The target is an H-NS-like C-terminal domain-containing DNA-binding protein from Acinetobacter.

Target sequence: MDYQIKKGGWYFNPKRETNKWNGVGPRPIWFKEILENGLNPDDFFVLETPEDKKIKDAFEAQIKQSFPRKS

Starting antibody Fv, numbered sequentially along each chain: VH: QVQLVQSGGGVVQPRRSLRLSCAASGFTFSDYAMHWVRQAPGKGLEWVAVILFNNEFKYYADSVKGRFTVSRDNSKNTLYLQMNSLRAEDTSVYYCARDSHEASYFRLYFLRIETWGQGTLVTVSS VL: QPVLTQPPSASGSPGQRVTISCSGSSSYVNIGRVNWYQQLPGTAPKLLIYSNFVRDSGVPDRFSGSKSGTSASLAISGLQSEDEAVYYCAAGDQKRPGRLVFGGGTKLTVL

In silico complex, binder last:
């Protein structure tokens, strides 16, 4: 049975947490490695709720305010 | 080198308050989430609180919510824990700790304590 | 929040392999990512394993982590006297992000 890719959230690379994939498009190499090594990709999946989107938006707004750069 | 230097511990009576401090050096303090973890004498570790890069994103263990406030002053590279309404069960060695780096909103899903201070003892005794 | 159950103690002789379990409470389907910490006597804890199986920098490869279902395991092969410590698993609360939970700890004795 093939693994069923989850939607509505993100998979995160267990070794490099900034690498993420929403299940759309080509599978990242690190995701293929999870499967090849017999690991469960569900362990690294986070469902993105409306509350998470609110936190993300607020966090990114604070980053821009805290680290202004010339441009 | 990364250093976390703790202060503010001591003996205090029940229902009183105490503020712990944790001075950071050797890294860009404002880039890192910071934790408090405590350990009662002879017991295991208990996570207490996390604060993200500023004072807006704070999360607490149920055992301390409403009594403890975590805060940070990024201009002084200092983490604080304000402990109010102290109880005998709050007696512990308190560790400040740095999470792994990544100023990402997803940090809440990968909380990973990496670097620890040496701890400071708080004793709540009548 | 989840309860992470560890055996209170474990033991082995030098050169042997020991495993330490970490089981999530039955109210959770999956405990997600598990980290492992070592606390040597009189010291602060040190990160050993993160993301179930990834060794932190400088950790010898005789330490390994694995996870199956709601149960995680730390294995120590080639046991040495300096491995005598308390070992903690930790995981986030998947129902309430931003909260971290430690297991009760396992005291490993090297005989």
């Amino acid at each position: 049975m093939d693994y069923q890719i989850k939607k509505g959230g993100w998979y995160f690379n267990p070794k490099r947490e900034t690498n993420k994939w929403n299940g759309v498009g080509p599978r990242p190499i690190w995701f293929k490695e999870i499967l090849e090594n017999g690991l469960n990709p569900d362990d690294f999946f986070v469902l993105e709720t409306p509350e998470d989107k609110k936190i993300k938006d607020a966090f990114e707004a604070q980053i821009k305010q805290s680290f202004p750069r010339k441009s | 080198q990364v250093q976390l230097v703790q202060s503010g511990g001591g003996v205090v009576q029940p229902r009183r308050s105490l503020r712990l401090s944790c001075a950071a050096s050797g890294f860009t303090f404002s880039d890192y989430a910071m934790h408090w973890v405590r350990q009662a004498p002879g017991k295991g570790l208990e996570w207490v609180a996390v604060i993200l890069f500023n004072n807006e994103f704070k999360y607490y263990a149920d055992s301390v919510k409403g009594r403890f406030t975590v805060s940070r002053d990024n201009s002084k590279n200092t983490l604080y824990l304000q402990m109010n309404s102290l109880r005998a069960e709050d007696t512990s060695v308190y560790y400040c700790a740095r999470d792994s780096h990544e100023a990402s909103y997803f940090r809440l899903y990968f909380l990973r304590i990496e670097t620890w201070g040496q701890g400071t003892l708080v004793t709540v005794s009548s | 929040q989840p309860v992470l159950t560890q055996p209170p103690s474990a033991s082995g002789s030098p050169g042997q392999r020991v495993t330490i379990s970490c089981s999530g409470s039955s109210s959770y389907v999956n405990i997600g990512r598990v980290n492992w910490y070592q606390q040597l006597p009189g010291t602060a804890p040190k990160l050993l394993i993160y993301s179930n199986f990834v060794r932190d920098s400088g950790v010898p490869d005789r330490f390994s982590g694995s996870k199956s279902g709601t149960s995680a395991s730390l294995a120590i092969s080639g046991l040495q006297s300096e491995d005598e410590a308390v070992y903690y698993c930790a995981a986030g609360d998947q129902k309430r992000p931003g909260r971290l939970v430690f297991g009760g700890g396992t005291k490993l004795t090297v005989l």

All structures and outcomes here are computed, and none has been tested by experiment.

Design 1 is VH F110T + R112S, in CDR-H3. Phe110 lies against target Phe12 and Glu17, and Arg112 forms a salt bridge with that glutamate. Is this a tighter or a looser predicted binder than the starting Fv, which serves as the template?

Result: Neither, so the template stays. Thr110 only grazes target Val46, and Ser112 has no lasting contact. The pose shifts, bringing VH His101 to target Glu17 and VH Arg107 to target Phe12, which may compensate.

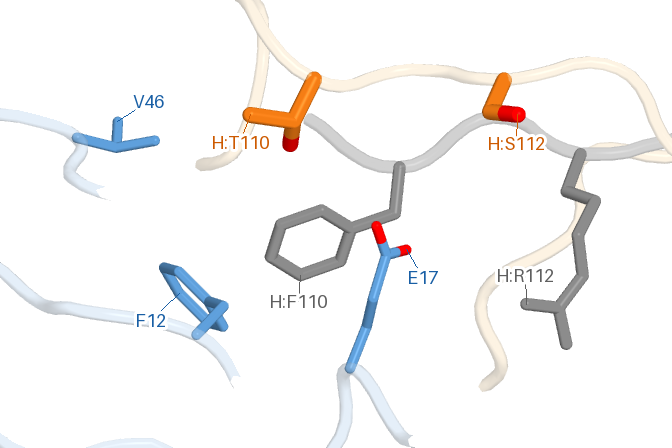
VH F110T + R112S beside target Phe12, Glu17 and Val46, with old side chains gray, new ones orange and target residues blue. The close-ups each come from a single predicted structure, whose polar contacts are dashed; the discussion ignores those that don't recur across predictions.

Design 2 is VH D31S + N54D. Asp31 in CDR-H1 brushes target Phe67, while Asn54 in CDR-H2 hydrogen-bonds to target Gln62. What is the verdict?

Result: Neutral, with predicted binding unchanged. Ser31 sits clear of the target and Asp54 only skims Gln62, suggesting that the original contacts contribute little.

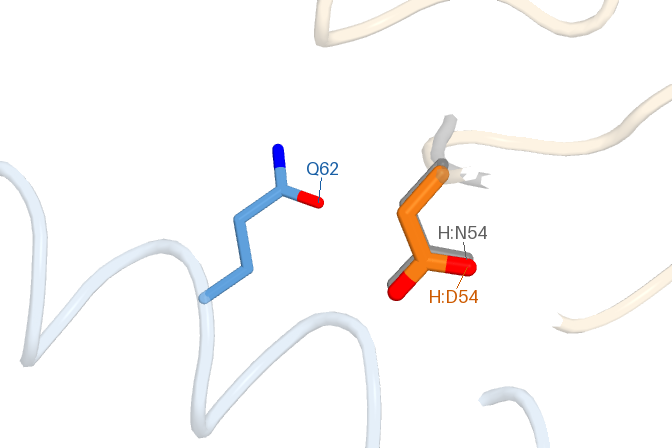
VH N54D near target Gln62, with the old binder laid onto the new pose.

Design 3 is VL G32S + F53Y. Gly32 in CDR-L1 grazes target Asp43, and Phe53 in CDR-L2 rests on target Pro14 and Leu39. Does the pair make a weaker binder?

Result: No, modelled binding holds level. Ser32 meets Asp43 more fully, and Tyr53 keeps the ring's contacts while adding target Lys15. Lost hydrogen bonds from VL Arg33 and Asn52 may cancel those gains.

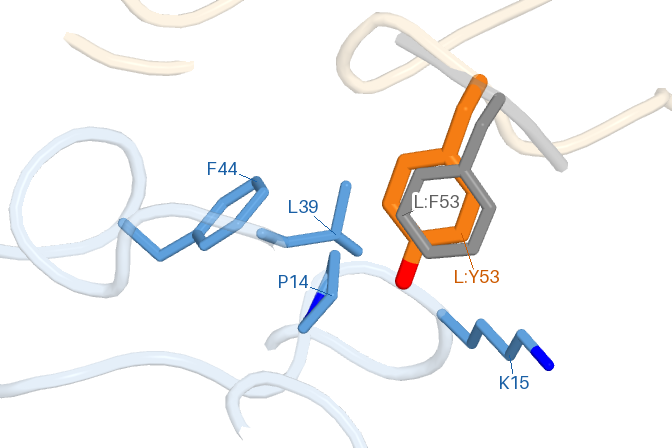
VL F53Y with target Pro14, Lys15, Leu39 and Phe44.

Design 4 is VL G32K + P97R. Gly32 again starts at the edge of target Asp43, while Pro97 in CDR-L3 has no regular partner. Is the prediction better, worse or a tie?

Result: Better, and this becomes the template. Lys32 lies along Asp43 and hydrogen-bonds to the backbone of target Phe45. Arg97 bonds to the backbone of target Leu47 and forms a salt bridge with target Asp52. Long, positive side chains plausibly suit this acidic surface, though neither is tested alone.

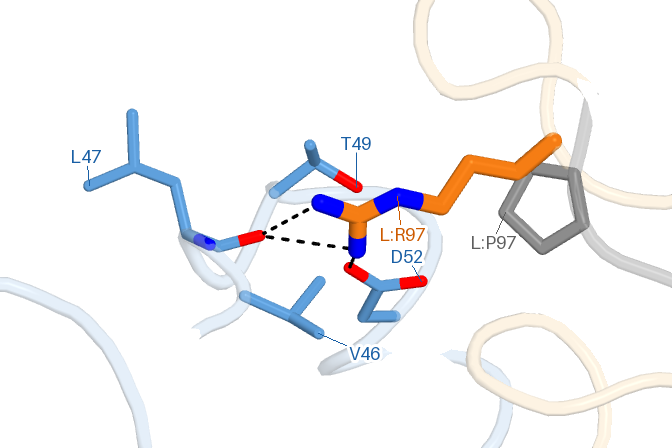
VL P97R with target Val46, Leu47, Thr49 and Asp52.

Design 5 is VL I31P + Y50W. Ile31 in CDR-L1 lightly touches target Asp43, and framework Tyr50 skims target Pro14 and Lys15. Do these substitutions weaken the interaction?

Result: No, the computed interaction is essentially unaffected, and the template stays. Pro31 falls out of contact while Trp50 settles against Lys15, apparently a minor trade.

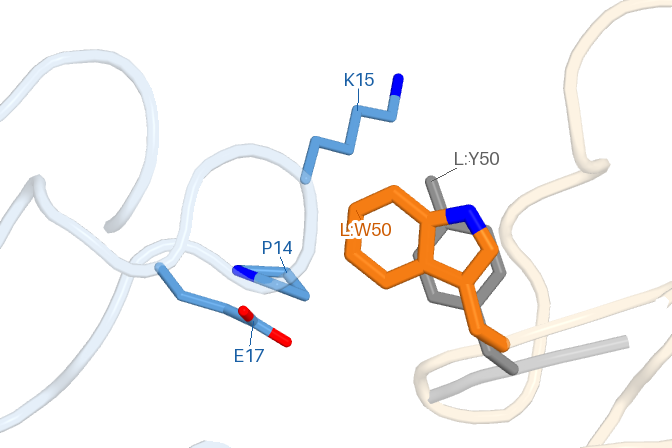
VL Y50W near target Pro14, Lys15 and Glu17.

Design 6 is VH Y105F + F106M, in CDR-H3. Tyr105 contacts target Ile55, Lys56 and Phe59, and Phe106 contacts target Phe12, Glu17 and Thr18. What is the binding outcome?

Result: No meaningful predicted shift. Phe105 retains Ile55 and Lys56, while Met106 keeps Phe12 and reaches target Val46. Both remain hydrophobic, which may be enough here.

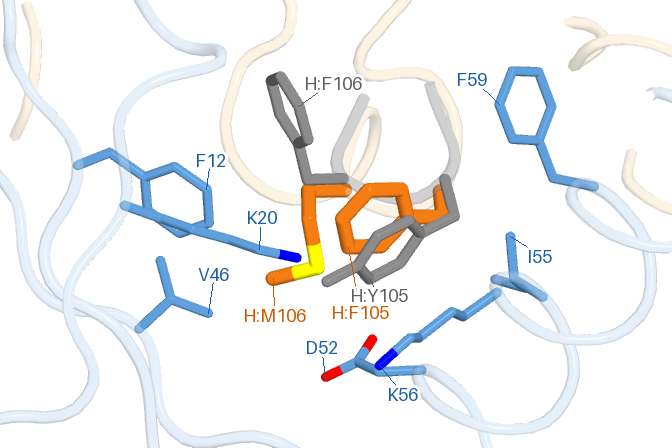
VH Y105F + F106M among target Phe12, Val46, Ile55, Lys56 and Phe59.

Design 7 is VH Y109W + VL Y50V. Tyr109 in CDR-H3 sits against target Phe12, Val46 and Asp52, hydrogen-bonding to the aspartate. Tyr50 brushes target Pro14 and Lys15. Is binding tighter or looser than in the template?

Result: Much looser in the prediction, so both are dropped. Trp109 keeps only Val46, Val50 loses contact, and VL Lys32 and Arg33 lose hydrogen bonds to the target backbone. Tryptophan may be too bulky here, or VL position 50 may need its ring.

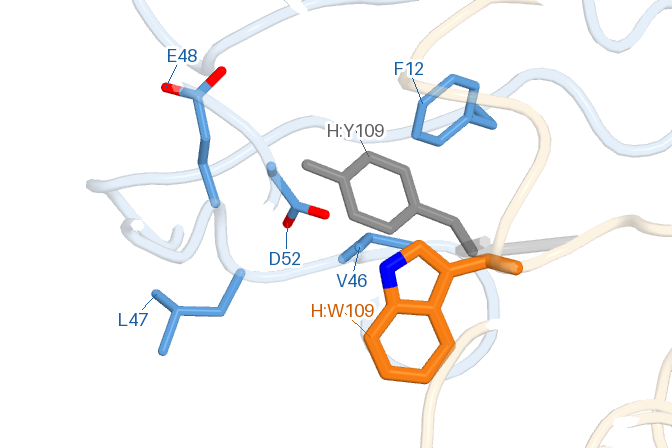
VH Y109W with target Phe12, Val46 and Asp52.

Design 8 is VH F57L + VL R97N. Phe57 in CDR-H2 covers Ile55 and Ala58 on a target helix. Arg97 bonds to the target's Leu47 backbone and pairs with its Asp52. What is the verdict on these substitutions?

Result: Unfavourable, with weaker predicted binding. Leu57 meets target Phe59 instead, and Asn97 keeps a hydrogen bond to Asp52 without the charge pairing. Losing the flat ring may matter, but this design cannot separate the two effects.

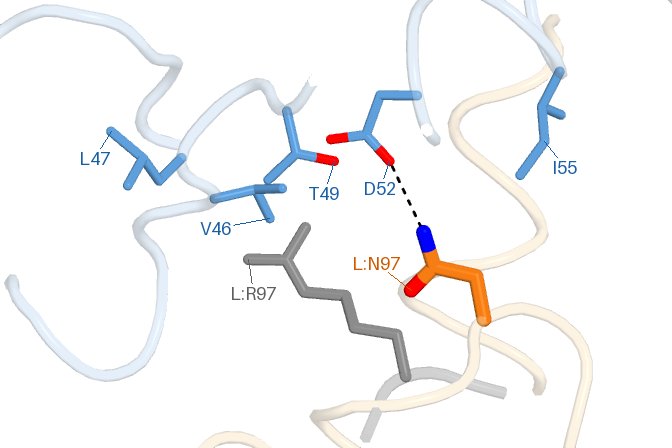
VL R97N near target Leu47, Thr49 and Asp52.

Design 9 is VH F57D + F106M. In the template, Phe57 rests on target Ile55 and Ala58, and Phe106 on target Phe12, Glu17 and Thr18. Does this make a weaker binder?

Result: Yes, it is predicted to be weaker and is set aside. Asp57 leaves the target, while Met106 contacts Phe12, Val46 and Asp52. Since F106M is tolerated in design 6, suspicion falls on replacing the ring with a charge opposite a hydrophobic patch.

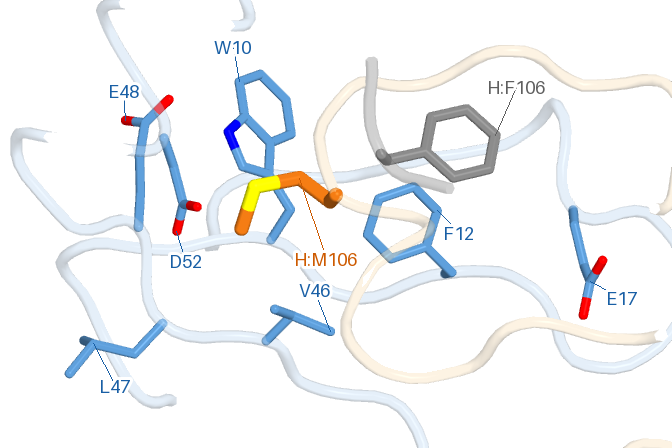
VH F106M with target Phe12, Glu17, Val46 and Asp52.

Design 10 is VH F53I + N54D, in CDR-H2. Phe53 lies across target Ala58, Phe59 and Gln62, and Asn54 hydrogen-bonds to Gln62. Better, worse or a tie?

Result: A predicted tie. Ile53 contacts target Phe59 and Ile63, and this time Asp54 keeps the hydrogen bond. A branched hydrophobic side chain seems an adequate stand-in for this ring.

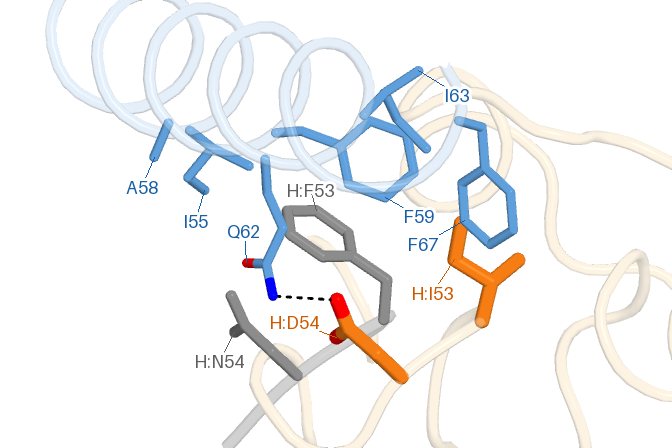
VH F53I + N54D beside target Ala58, Phe59, Gln62 and Ile63.

Design 11 is VH Y105F + Y109D. Tyr105 leans on target Ile55, Lys56 and Phe59. Tyr109 touches target Phe12 and Val46 and hydrogen-bonds to target Asp52. Does the pair weaken the interaction?

Result: No, the modelled interaction tightens, making this the new template. The pose shifts: Phe105 moves to target Thr18, VH Phe106 to target Ile55, VH Arg107 to target Phe12 and VH Leu108 to target Glu51. Asp109 keeps Val46 but sits near the like-charged Asp52, so its own contacts do not explain the gain. The rearranged loop may simply fit better, and neither substitution can be credited alone.

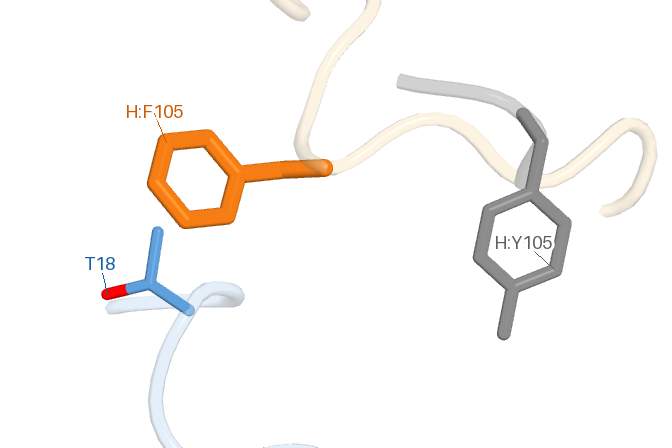
VH Y105F near target Thr18, with the old binder laid onto the new pose.

Design 12 is VH S104R + F106Y, in CDR-H3. Ser104 now touches target Phe59, and Phe106 touches target Ile55. What happens to binding?

Result: No real change is predicted, and the template stands. Arg104 stays against Phe59, while Tyr106 only grazes Ile55. Neither the added charge nor the hydroxyl finds a polar partner, which may explain the lack of gain.

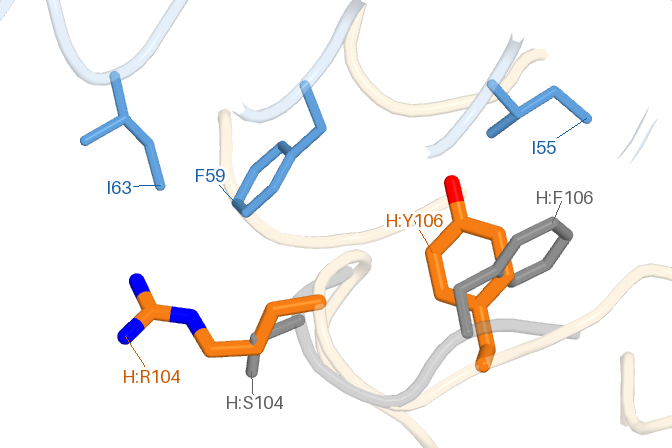
VH S104R + F106Y with target Ile55, Phe59 and Ile63.

Design 13 is VL I31P + N52Y. Ile31 brushes target Asp43, and Asn52 in CDR-L2 hydrogen-bonds to it. Is the variant a tighter or a looser binder?

Result: Looser, as modelled, so it is dropped. Pro31 loses contact, and Tyr52 lies against target Phe44, while VL Arg33 loses both Phe44 and its bond to the Asp43 backbone. I31P is tolerated in design 5, on an earlier template, so the likelier problem is tyrosine crowding out Arg33.

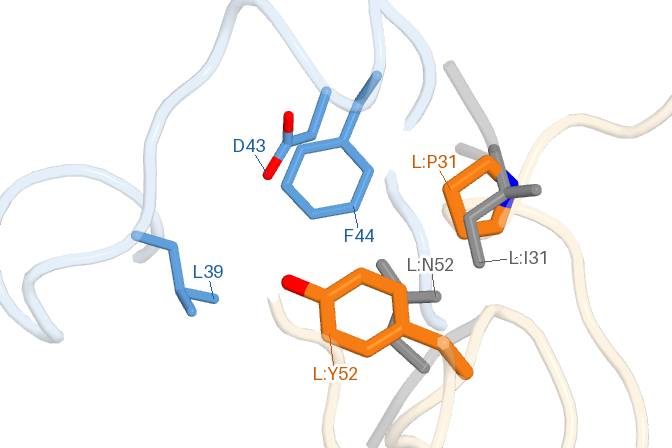
VL I31P + N52Y near target Leu39, Asp43 and Phe44.

Design 14 is VH L108Y + VL S51D. Leu108 in CDR-H3 nestles against target Glu51 and Ile55, and Ser51 in CDR-L2 hydrogen-bonds to target Glu17. What is the verdict here?

Result: Strongly unfavourable, with far weaker predicted binding. Tyr108 contacts target Val46 instead, and Asp51 puts a negative charge beside Glu17. VH Phe106 and VL Asn52 and Phe53 also lose contacts. Repulsion and a poorly fitting ring could each contribute.

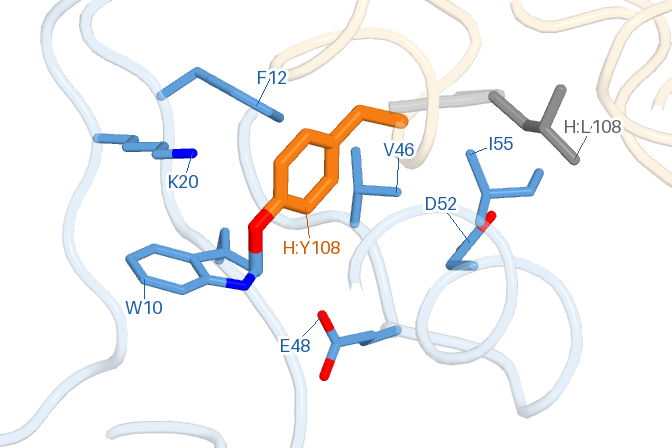
VH L108Y among target Phe12, Val46, Asp52 and Ile55.

Design 15 is VH F110G + VL K95S. Phe110 rests on target Phe12 and Val46, while Lys95 in CDR-L3 has no consistent contact. Is the resulting binder weaker?

Result: No, predicted binding is unchanged, and the template stays. Neither new residue engages the target. As in design 1, the ring at VH 110 appears dispensable despite its contacts.

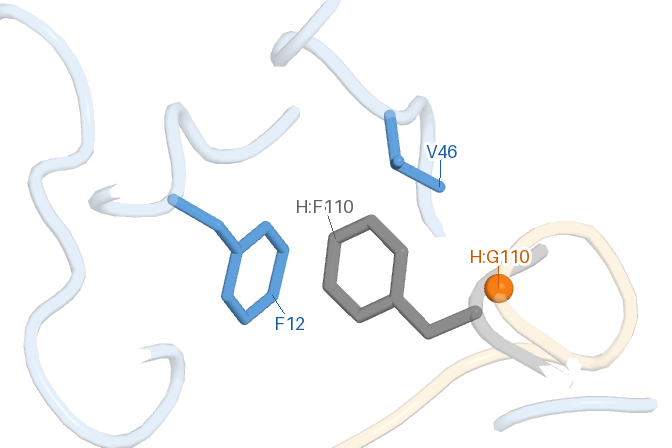
VH F110G with target Phe12 and Val46.

Design 16 is VH F57Y + VL R97S. Phe57 covers target Ile55 and Ala58. Arg97 hydrogen-bonds to target Thr49 and forms a salt bridge with target Asp52. Does this rate as better, worse or a tie?

Result: A tie in the computation. Tyr57 preserves the ring's contacts, while Ser97 only skims target Glu51. The salt bridge thus seems expendable in this template, which points to the lost ring as the likelier cause in design 8.

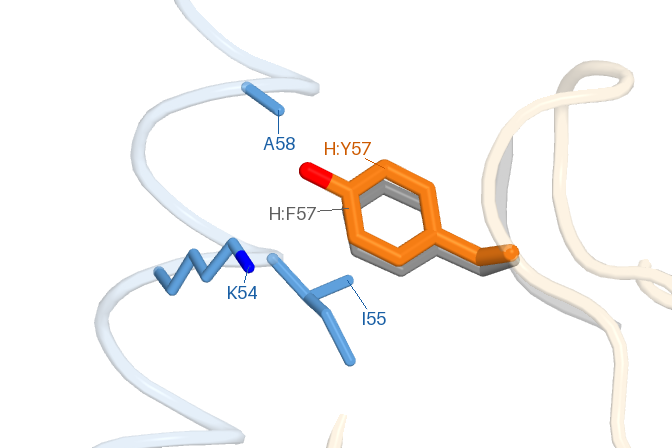
VH F57Y beside target Lys54, Ile55 and Ala58.

Design 17 is VL R33M + N52D. Arg33 in CDR-L1 lies against target Phe44 and hydrogen-bonds to the backbone of target Asp43, a residue that Asn52 also bonds to. Does this weaken the interaction?

Result: Yes, the predicted interaction weakens, and the template is kept. Met33 retains Phe44 but loses the hydrogen bond, while Asp52 of VL faces the like-charged Asp43. Removing a positive charge and adding a negative one probably suits this acidic patch poorly.

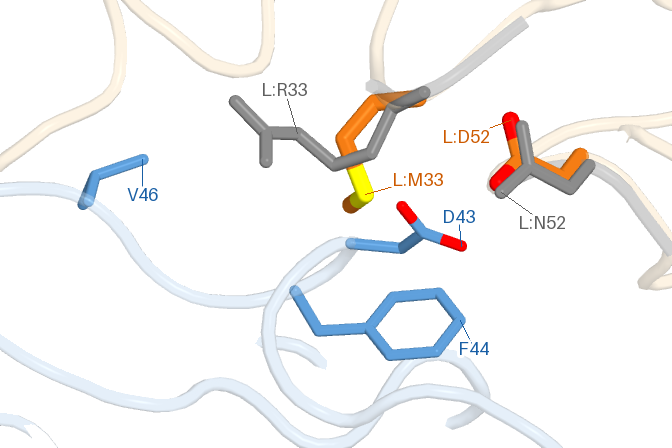
VL R33M + N52D with target Asp43, Phe44 and Val46.

The best overall is design 11, which carries VL G32K + P97R and VH Y105F + Y109D. It is predicted to bind better than the starting Fv, with a confidently modelled interface.

Final sequence: VH: QVQLVQSGGGVVQPRRSLRLSCAASGFTFSDYAMHWVRQAPGKGLEWVAVILFNNEFKYYADSVKGRFTVSRDNSKNTLYLQMNSLRAEDTSVYYCARDSHEASFFRLDFLRIETWGQGTLVTVSS VL: QPVLTQPPSASGSPGQRVTISCSGSSSYVNIKRVNWYQQLPGTAPKLLIYSNFVRDSGVPDRFSGSKSGTSASLAISGLQSEDEAVYYCAAGDQKRRGRLVFGGGTKLTVL

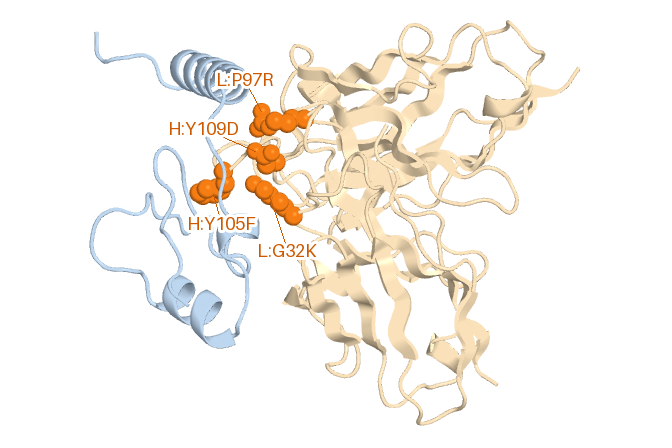
The final complex, with the target pale blue, the binder pale orange and side chains that differ from the start as orange spheres.

The predictions favor hydrophobic cover for the target helix bearing Ile55, Ala58 and Phe59. VH 57 does best with an aromatic ring, either Phe or Tyr, while VH 53 accepts Phe or Ile. In CDR-H3, they favor keeping Leu108 against that helix and pairing Phe105 with the small Asp109. The ring at VH 110 and the amide at VH 54 appear to matter less.

Around target Asp43, Phe44 and Phe45, the predictions favor positive charges and hydrogen-bond donors: VL Lys32, Arg33 and Asn52, supported by the salt bridge from framework Lys67. VL Ser51 offers target Glu17 a small, neutral partner. VL Arg97 complements target Asp52 but appears replaceable.

The substitutions to avoid are Leu or Asp at VH 57, Tyr at VH 108, Trp at VH 109, Val at VL 50, Met at VL 33, Asp at VL 51, and Asp or Tyr at VL 52. Each appears only as part of a pair, so these cautions are inferences from the predictions.